The target is a uroporphyrinogen-III C-methyltransferase from Vibrionaceae, possibly a single domain of the enzyme. The site combines a strand (Arg97 to Tyr100), a loop around Trp110, and a helix face running from Ala114 to Gln125. The binder is a 123-residue nanobody, numbered sequentially along its chain rather than by an antibody convention. All structures and outcomes here come from computation, and no affinity has been measured.

Target sequence: MSEMAKTEQQVADEVASLMTTNGQPNSDMSEEAKSAVIKRKQPESEETGRVALVGAGPGDPDLLTVKAARLIATADVIVYDRLVSEAIRDTFPASARLVYVGKAKGQLSWTQSAINALLVALAQQGLSVCRLKGGDAFIFGRGSEEWQALSAQGIAVDVVPGITAAAGCTSYAGIPLTHRGIAQGCTFVTAHAEKQLRHDWSALAQLDHTLVFYMA

Starting nanobody: QVQLQESGGGLVQAGGSLRLSCAASERIFSSYDIGWFRQAPGREREFLAQIFRDVDFAYYAESVKDRTTISRDNAKNTVYLEMNNLNADDTGIYFCAAGRGSDVPNAASYDYWGQGTQVTVSS

In the starting model, the binder's CDR2 covers the helix and loop. Its Val55 lies against target Ala121, Leu122 and Gln125, while Phe52, Phe57 and Tyr59 gather around target Trp110. Binder Asp33, in CDR1, forms a salt bridge with target Arg97, and CDR3 runs alongside the strand. Each candidate is made from the reference, the best design so far, and compared with it. The starting nanobody is the first reference.

The first candidate changes Asp54 to Thr, Asp56 to Asn and Ser102 to Tyr, and is predicted to destabilize the complex severely. In the reference, both CDR2 aspartates only graze the end of the target helix around Gln125. Ser102, in CDR3, rests on target Leu98 and shares a backbone hydrogen bond with target Tyr100. The candidate removes two negative charges and adds a large ring, but it yields no reliable binding arrangement, so the cause cannot be traced to any one change.

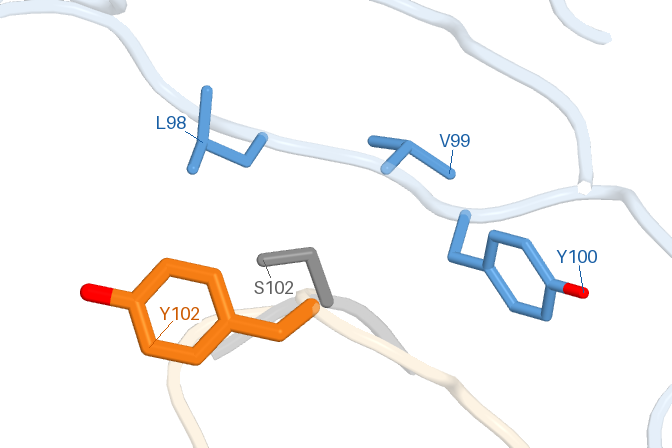
Ser102 to Tyr, overlaid on the reference pose near target Leu98, Val99 and Tyr100, with the old side chain in gray, the new one in orange and the target in blue. Each close-up shows one of several predicted models, with close polar atoms joined by dashes; the discussion ignores those that don't recur across predictions.

Changing Phe52 to Tyr alone is predicted to be highly damaging. This CDR2 ring sits against target Arg97 and Trp110, and with tyrosine there the model cannot place the nanobody with confidence. The only addition is a hydroxyl, so a plausible inference is that the space has no room or hydrogen-bonding partner for a polar tip.

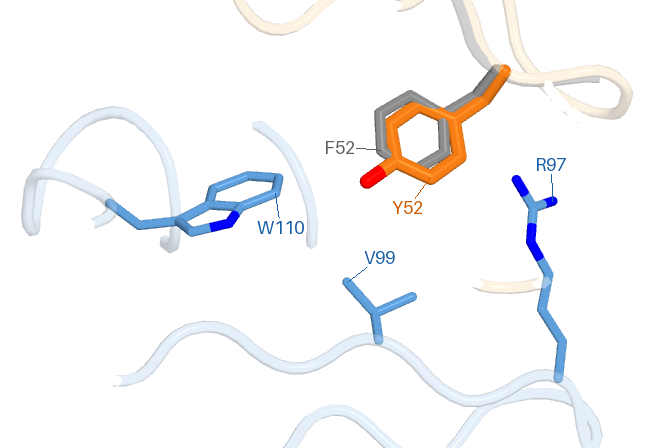
Phe52 to Tyr, overlaid on the reference pose beside target Arg97, Val99 and Trp110.

Combining Asp56 to Asn, Ser102 to Tyr and Val104 to Phe is predicted to diminish binding sharply. Val104, in CDR3, makes a backbone hydrogen bond to target Trp110 in the reference. Two new rings so close together could disturb the loop that presents that backbone, though no dependable pose emerges to show it. This candidate also shares its changes at 56 and 102 with the first, so the two may have a common cause.

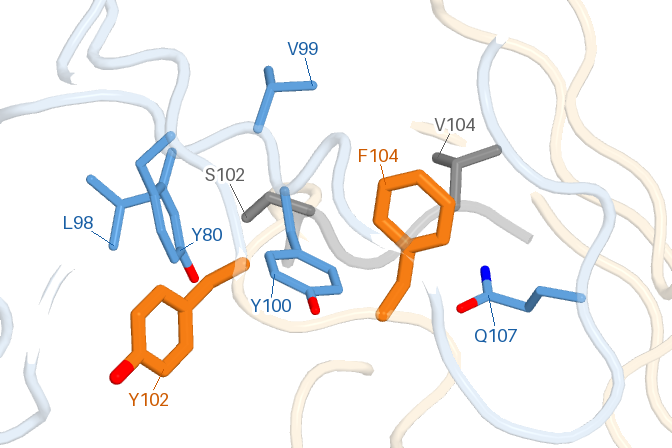
Ser102 to Tyr and Val104 to Phe, shown with target Tyr80, Leu98, Val99, Tyr100 and Gln107.

With Phe52 to Tyr, Val55 to Thr and Tyr59 to Phe, the complex is predicted to be greatly destabilized, and its geometry becomes uncertain. Threonine puts a hydroxyl where Val55 meets the largely nonpolar target helix. Phenylalanine lacks the hydroxyl with which Tyr59 presumably hydrogen-bonds to the backbone of target Ser109. Either could cost something, but the change at 52 is enough for a large loss by itself.

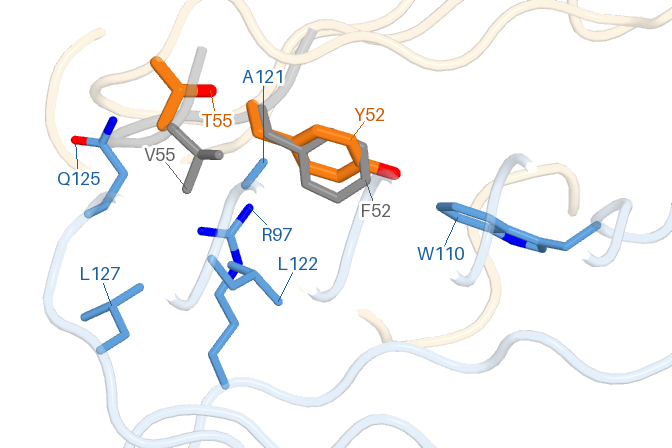
Val55 to Thr and Phe52 to Tyr, overlaid on the reference pose among target Arg97, Trp110, Ala121, Leu122, Gln125 and Leu127.

Asp54 to Glu, as a single change, is predicted to be very damaging. The aspartate only brushes target Gln125, and glutamate keeps its charge while adding one methylene, yet the candidate has no trustworthy pose. The contacts do not explain this. Aspartate often supports tight turns, so the effect may lie in the shape of CDR2.

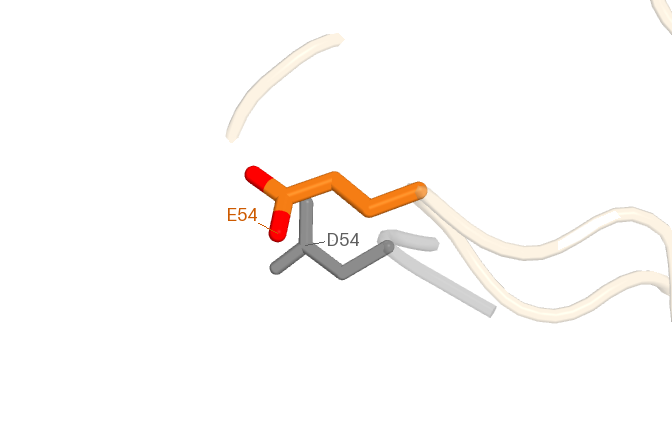
Asp54 to Glu, overlaid on the reference pose, with no target residue near enough to be drawn.

Ser102 to Tyr, as a single change, is predicted to boost binding greatly, and this candidate becomes the reference. Tyrosine keeps both the contact with target Leu98 and the backbone hydrogen bond to target Tyr100. Its ring offers more surface to the strand, which may help seat the nanobody, although its partners are the same as serine's. Elsewhere, binder Phe52 now reaches target Leu118, and binder Arg53 no longer presses on target Arg97, though the two positive charges remain close. The earlier losses involving Tyr102 therefore seem to come from its companion changes or from the combinations.

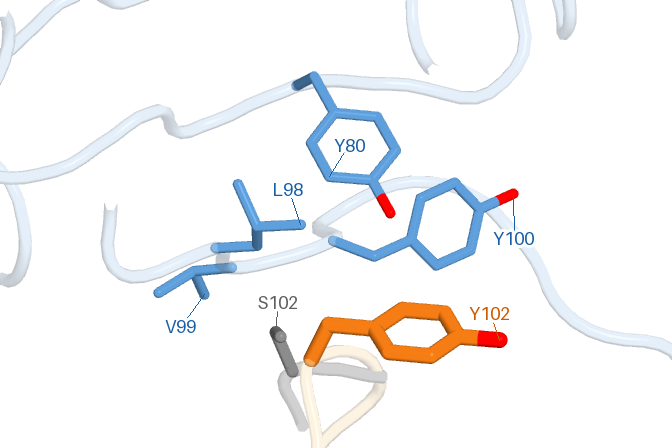
Ser102 to Tyr, shown with target Tyr80, Leu98, Val99 and Tyr100.

A candidate with Phe57 to Ile, Tyr59 to Asn and Tyr102 to Lys is predicted to diminish binding drastically. In the reference, Phe57 spans target Trp110, Ala117, Leu118 and Ala121, Tyr59 covers target Trp110 and Ala114, and Tyr102 lies on target Leu98. All three rings go at once, two of them replaced by polar side chains, and no convincing complex remains. Lost nonpolar packing is a likely reason, but the share of each change is unknown.

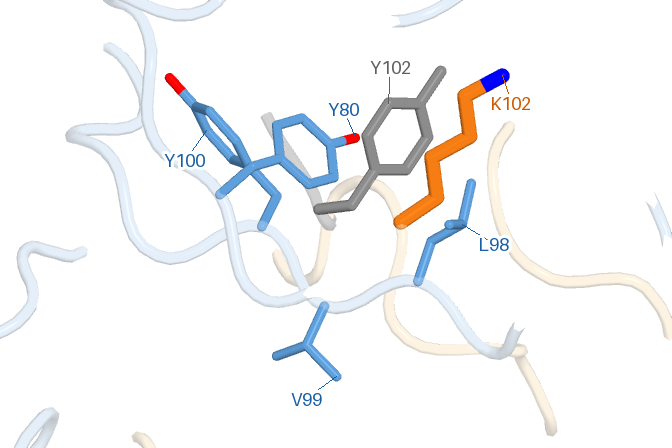
Tyr102 to Lys, shown with target Tyr80, Leu98, Val99 and Tyr100.

Asp54 to Glu, now on the reference that carries Tyr102, is predicted to destabilize the complex markedly. Here Asp54 forms a salt bridge with target Arg97, and glutamate forms one too. Since the pairing survives, the contacts again leave the loss unexplained. Both results for this change suggest that side-chain length or loop geometry matters at 54, beyond charge alone.

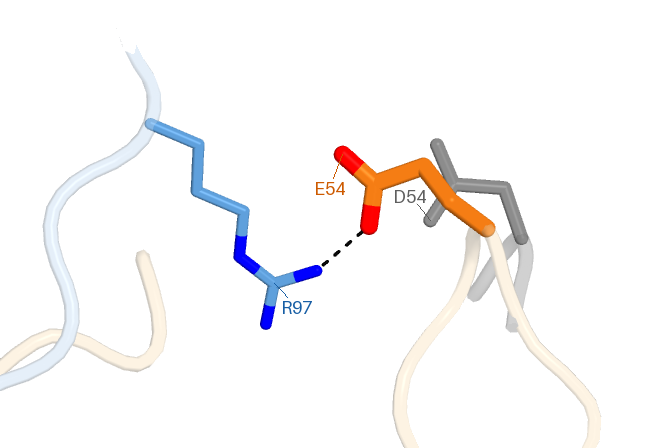
Asp54 to Glu beside target Arg97.

Together, Arg53 to Trp, Val55 to Phe and Val104 to Leu are predicted to be advantageous, and all three carry forward into a new reference. The nanobody takes up a different pose. Tryptophan only skims target Arg97, but it removes the positive charge that Arg53 held next to it. Where Val55 lay on target Ala121, Leu122 and Gln125, Phe55 touches Arg97, Val99, Leu118 and Leu122, bridging strand and helix. Leu104 sits against target Trp110, as valine does in the outgoing reference. Relief of repulsion and fuller nonpolar packing are both reasonable explanations, and no variant separates them.

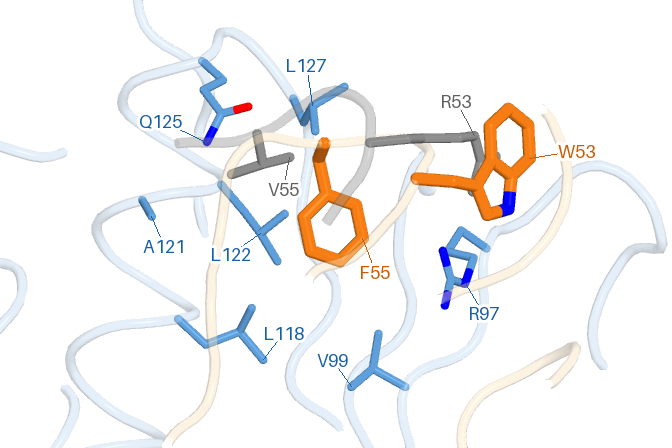
Val55 to Phe and Arg53 to Trp, shown with target Arg97, Val99, Leu118, Ala121, Leu122, Gln125 and Leu127.

Replacing Phe52 with Met is predicted to diminish binding. Methionine keeps the contact with target Arg97 and reaches target Val99 and Leu118, but gives up target Trp110. The pose shifts, and binder Phe55 leaves target Leu118 for Val77 and Leu127. The new contacts apparently do not make up for a flat ring against the tryptophan. Taken with the tyrosine result, this suggests that position 52 needs a side chain that is both aromatic and fully nonpolar.

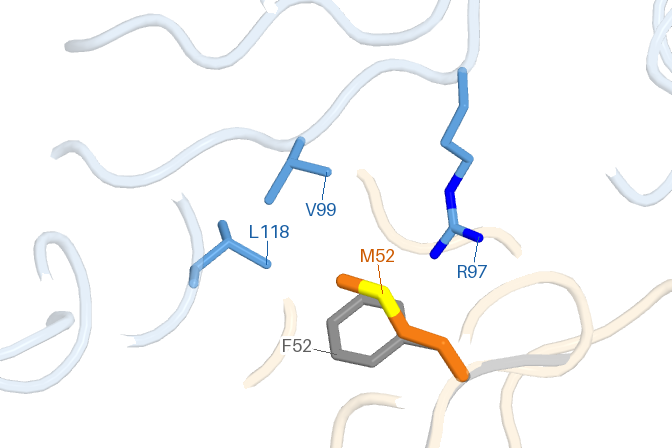
Phe52 to Met, with the reference binder overlaid on the new pose, near target Arg97, Val99 and Leu118.

The set of Asp54 to Glu, Ala58 to Thr and Arg100 to Tyr is predicted to be severely damaging. Asp54 both lies against target Arg97 and pairs with its charge in the reference, whereas binder Ala58 and Arg100 have no consistent contact with the target. The candidate finds no credible pose. Glutamate at 54 is costly alone in two earlier backgrounds, so it is the natural suspect, and little can be concluded about the other two changes.

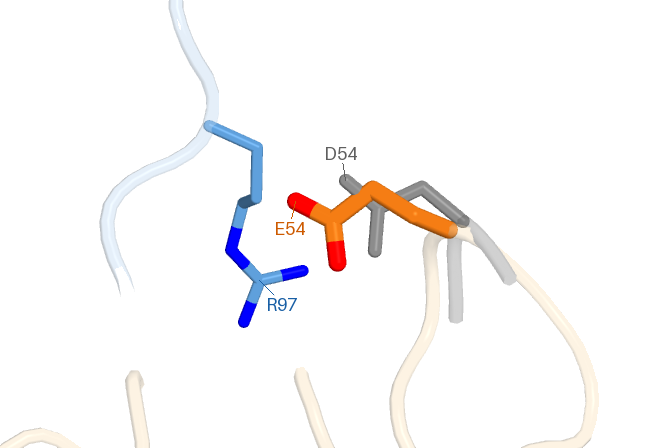
Asp54 to Glu, overlaid on the reference pose beside target Arg97.

Phe55 to Ile, Asp56 to Asn and Pro105 to Ala are jointly predicted to destabilize the complex. The pose changes, and Ile55 holds only target Leu122, losing Arg97, Val99 and Leu118. Asn56 preserves the backbone hydrogen bond to target Gln125, and Ala105 touches target Leu108 as the proline does. The shrunken contact at 55 is the most visible difference, suggesting that a short, branched side chain cannot bridge helix and strand. The lost charge at 56 or a more flexible CDR3 could also contribute.

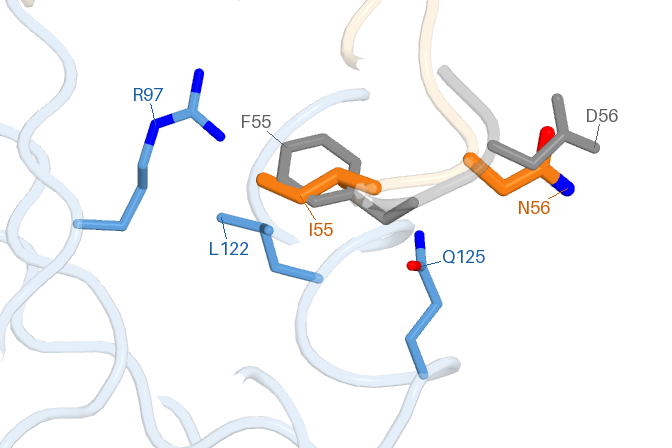
Phe55 to Ile and Asp56 to Asn, with the reference binder overlaid on the new pose, near target Arg97, Leu122 and Gln125.

For Asp54 to Tyr, binding is predicted to diminish steeply. A bulky, neutral ring cannot reproduce the aspartate's salt bridge with target Arg97, and the model settles on no clear arrangement. Lost charge cannot account for the glutamate results, however, so the reading that fits best is that this position needs a short side chain as well as an acidic one.

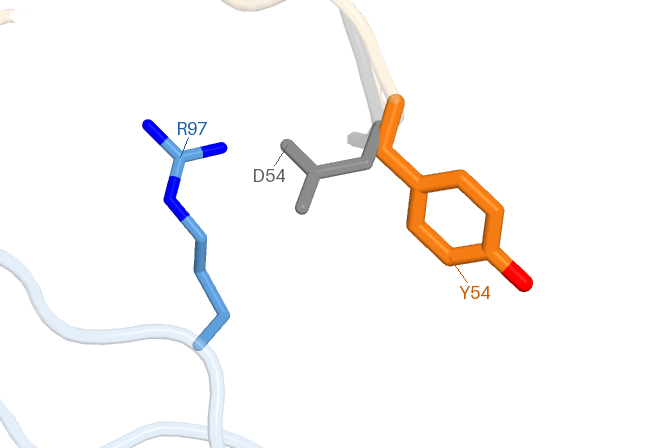
Asp54 to Tyr, overlaid on the reference pose beside target Arg97.

Changing Phe57 to Gly is predicted to destabilize the complex profoundly, leaving no well-defined pose. The phenylalanine lies between target Trp110 and the helix residues Ala117, Leu118 and Ala121, where the small alanines leave room for a ring. Glycine probably empties that space and may also loosen CDR2. As a single change, it gives the clearest evidence that the interface depends on this residue.

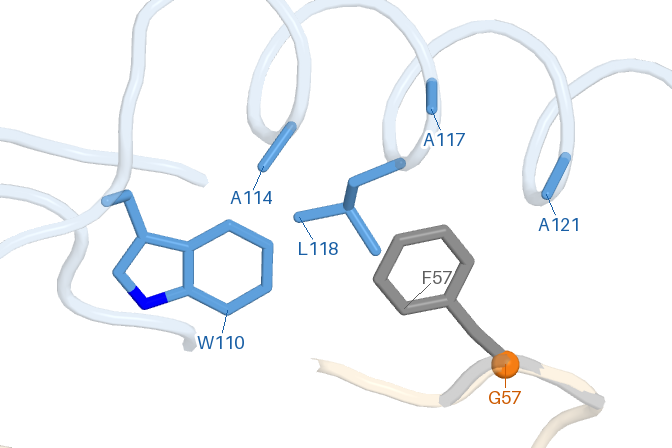
Phe57 to Gly, overlaid on the reference pose among target Trp110, Ala114, Ala117, Leu118 and Ala121.

The combination of Phe57 to Ile, Gly101 to Tyr and Tyr102 to Phe is predicted to be strongly damaging. Isoleucine is nonpolar but lacks the broad face that Phe57 presents to target Trp110 and the helix. Gly101 has no lasting target contact, though a ring there could reshape CDR3, and Tyr102 only lightly meets target Leu98 and Tyr100 in this reference. No reliable pose is available to apportion the loss, but it fits the other candidates that remove the ring at 57.

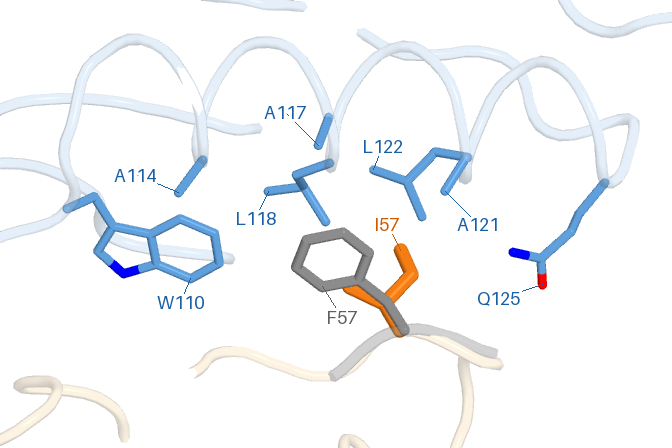
Phe57 to Ile, overlaid on the reference pose among target Trp110, Ala114, Ala117, Leu118, Ala121, Leu122 and Gln125.

The best design overall carries Arg53 to Trp, Val55 to Phe, Ser102 to Tyr and Val104 to Leu. It is predicted to bind far better than the starting nanobody, with moderate confidence in the modelled interface.

Final nanobody: QVQLQESGGGLVQAGGSLRLSCAASERIFSSYDIGWFRQAPGREREFLAQIFWDFDFAYYAESVKDRTTISRDNAKNTVYLEMNNLNADDTGIYFCAAGRGYDLPNAASYDYWGQGTQVTVSS

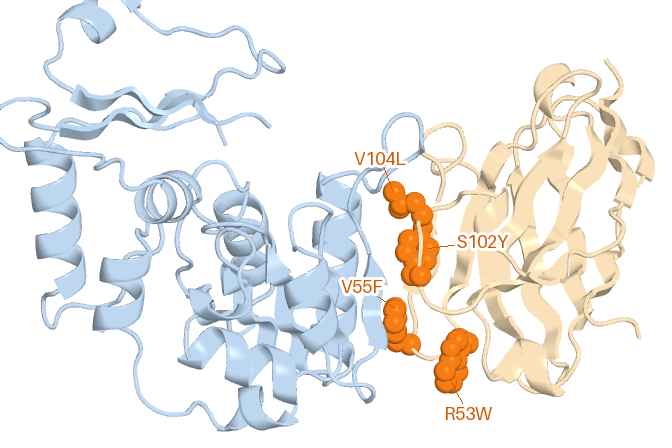
The whole final complex, with the target in pale blue, the binder in pale orange and the side chains that differ from the start as orange spheres.

The predictions favor a binder that covers target Trp110 and the neighbouring helix with aromatic side chains from CDR2. Phenylalanine at 52 and 57 has the firmest support. Phe55 appears useful for bridging target Val99, Leu118 and Leu122, although it is only tested alongside other changes. Around target Arg97, the favored arrangement is a short acid at 54 and, less certainly, a neutral residue at 53. The best model also retains the salt bridge from binder Asp33 to Arg97 and the hydrogen bond from binder Tyr59 to the target Ser109 backbone, neither of which is tested alone.

In CDR3, the predictions strongly prefer tyrosine to serine at 102, even though its contact with the strand is light in the final pose. Binder Leu104 and Pro105 supply nonpolar packing on target Trp110 and Leu108. The changes to avoid are a hydroxyl or a flexible chain at 52, a longer or bulkier residue at 54, and loss of the ring at 57 or, probably, at 55. Even conservative substitutions in this part of CDR2 can carry a large predicted cost.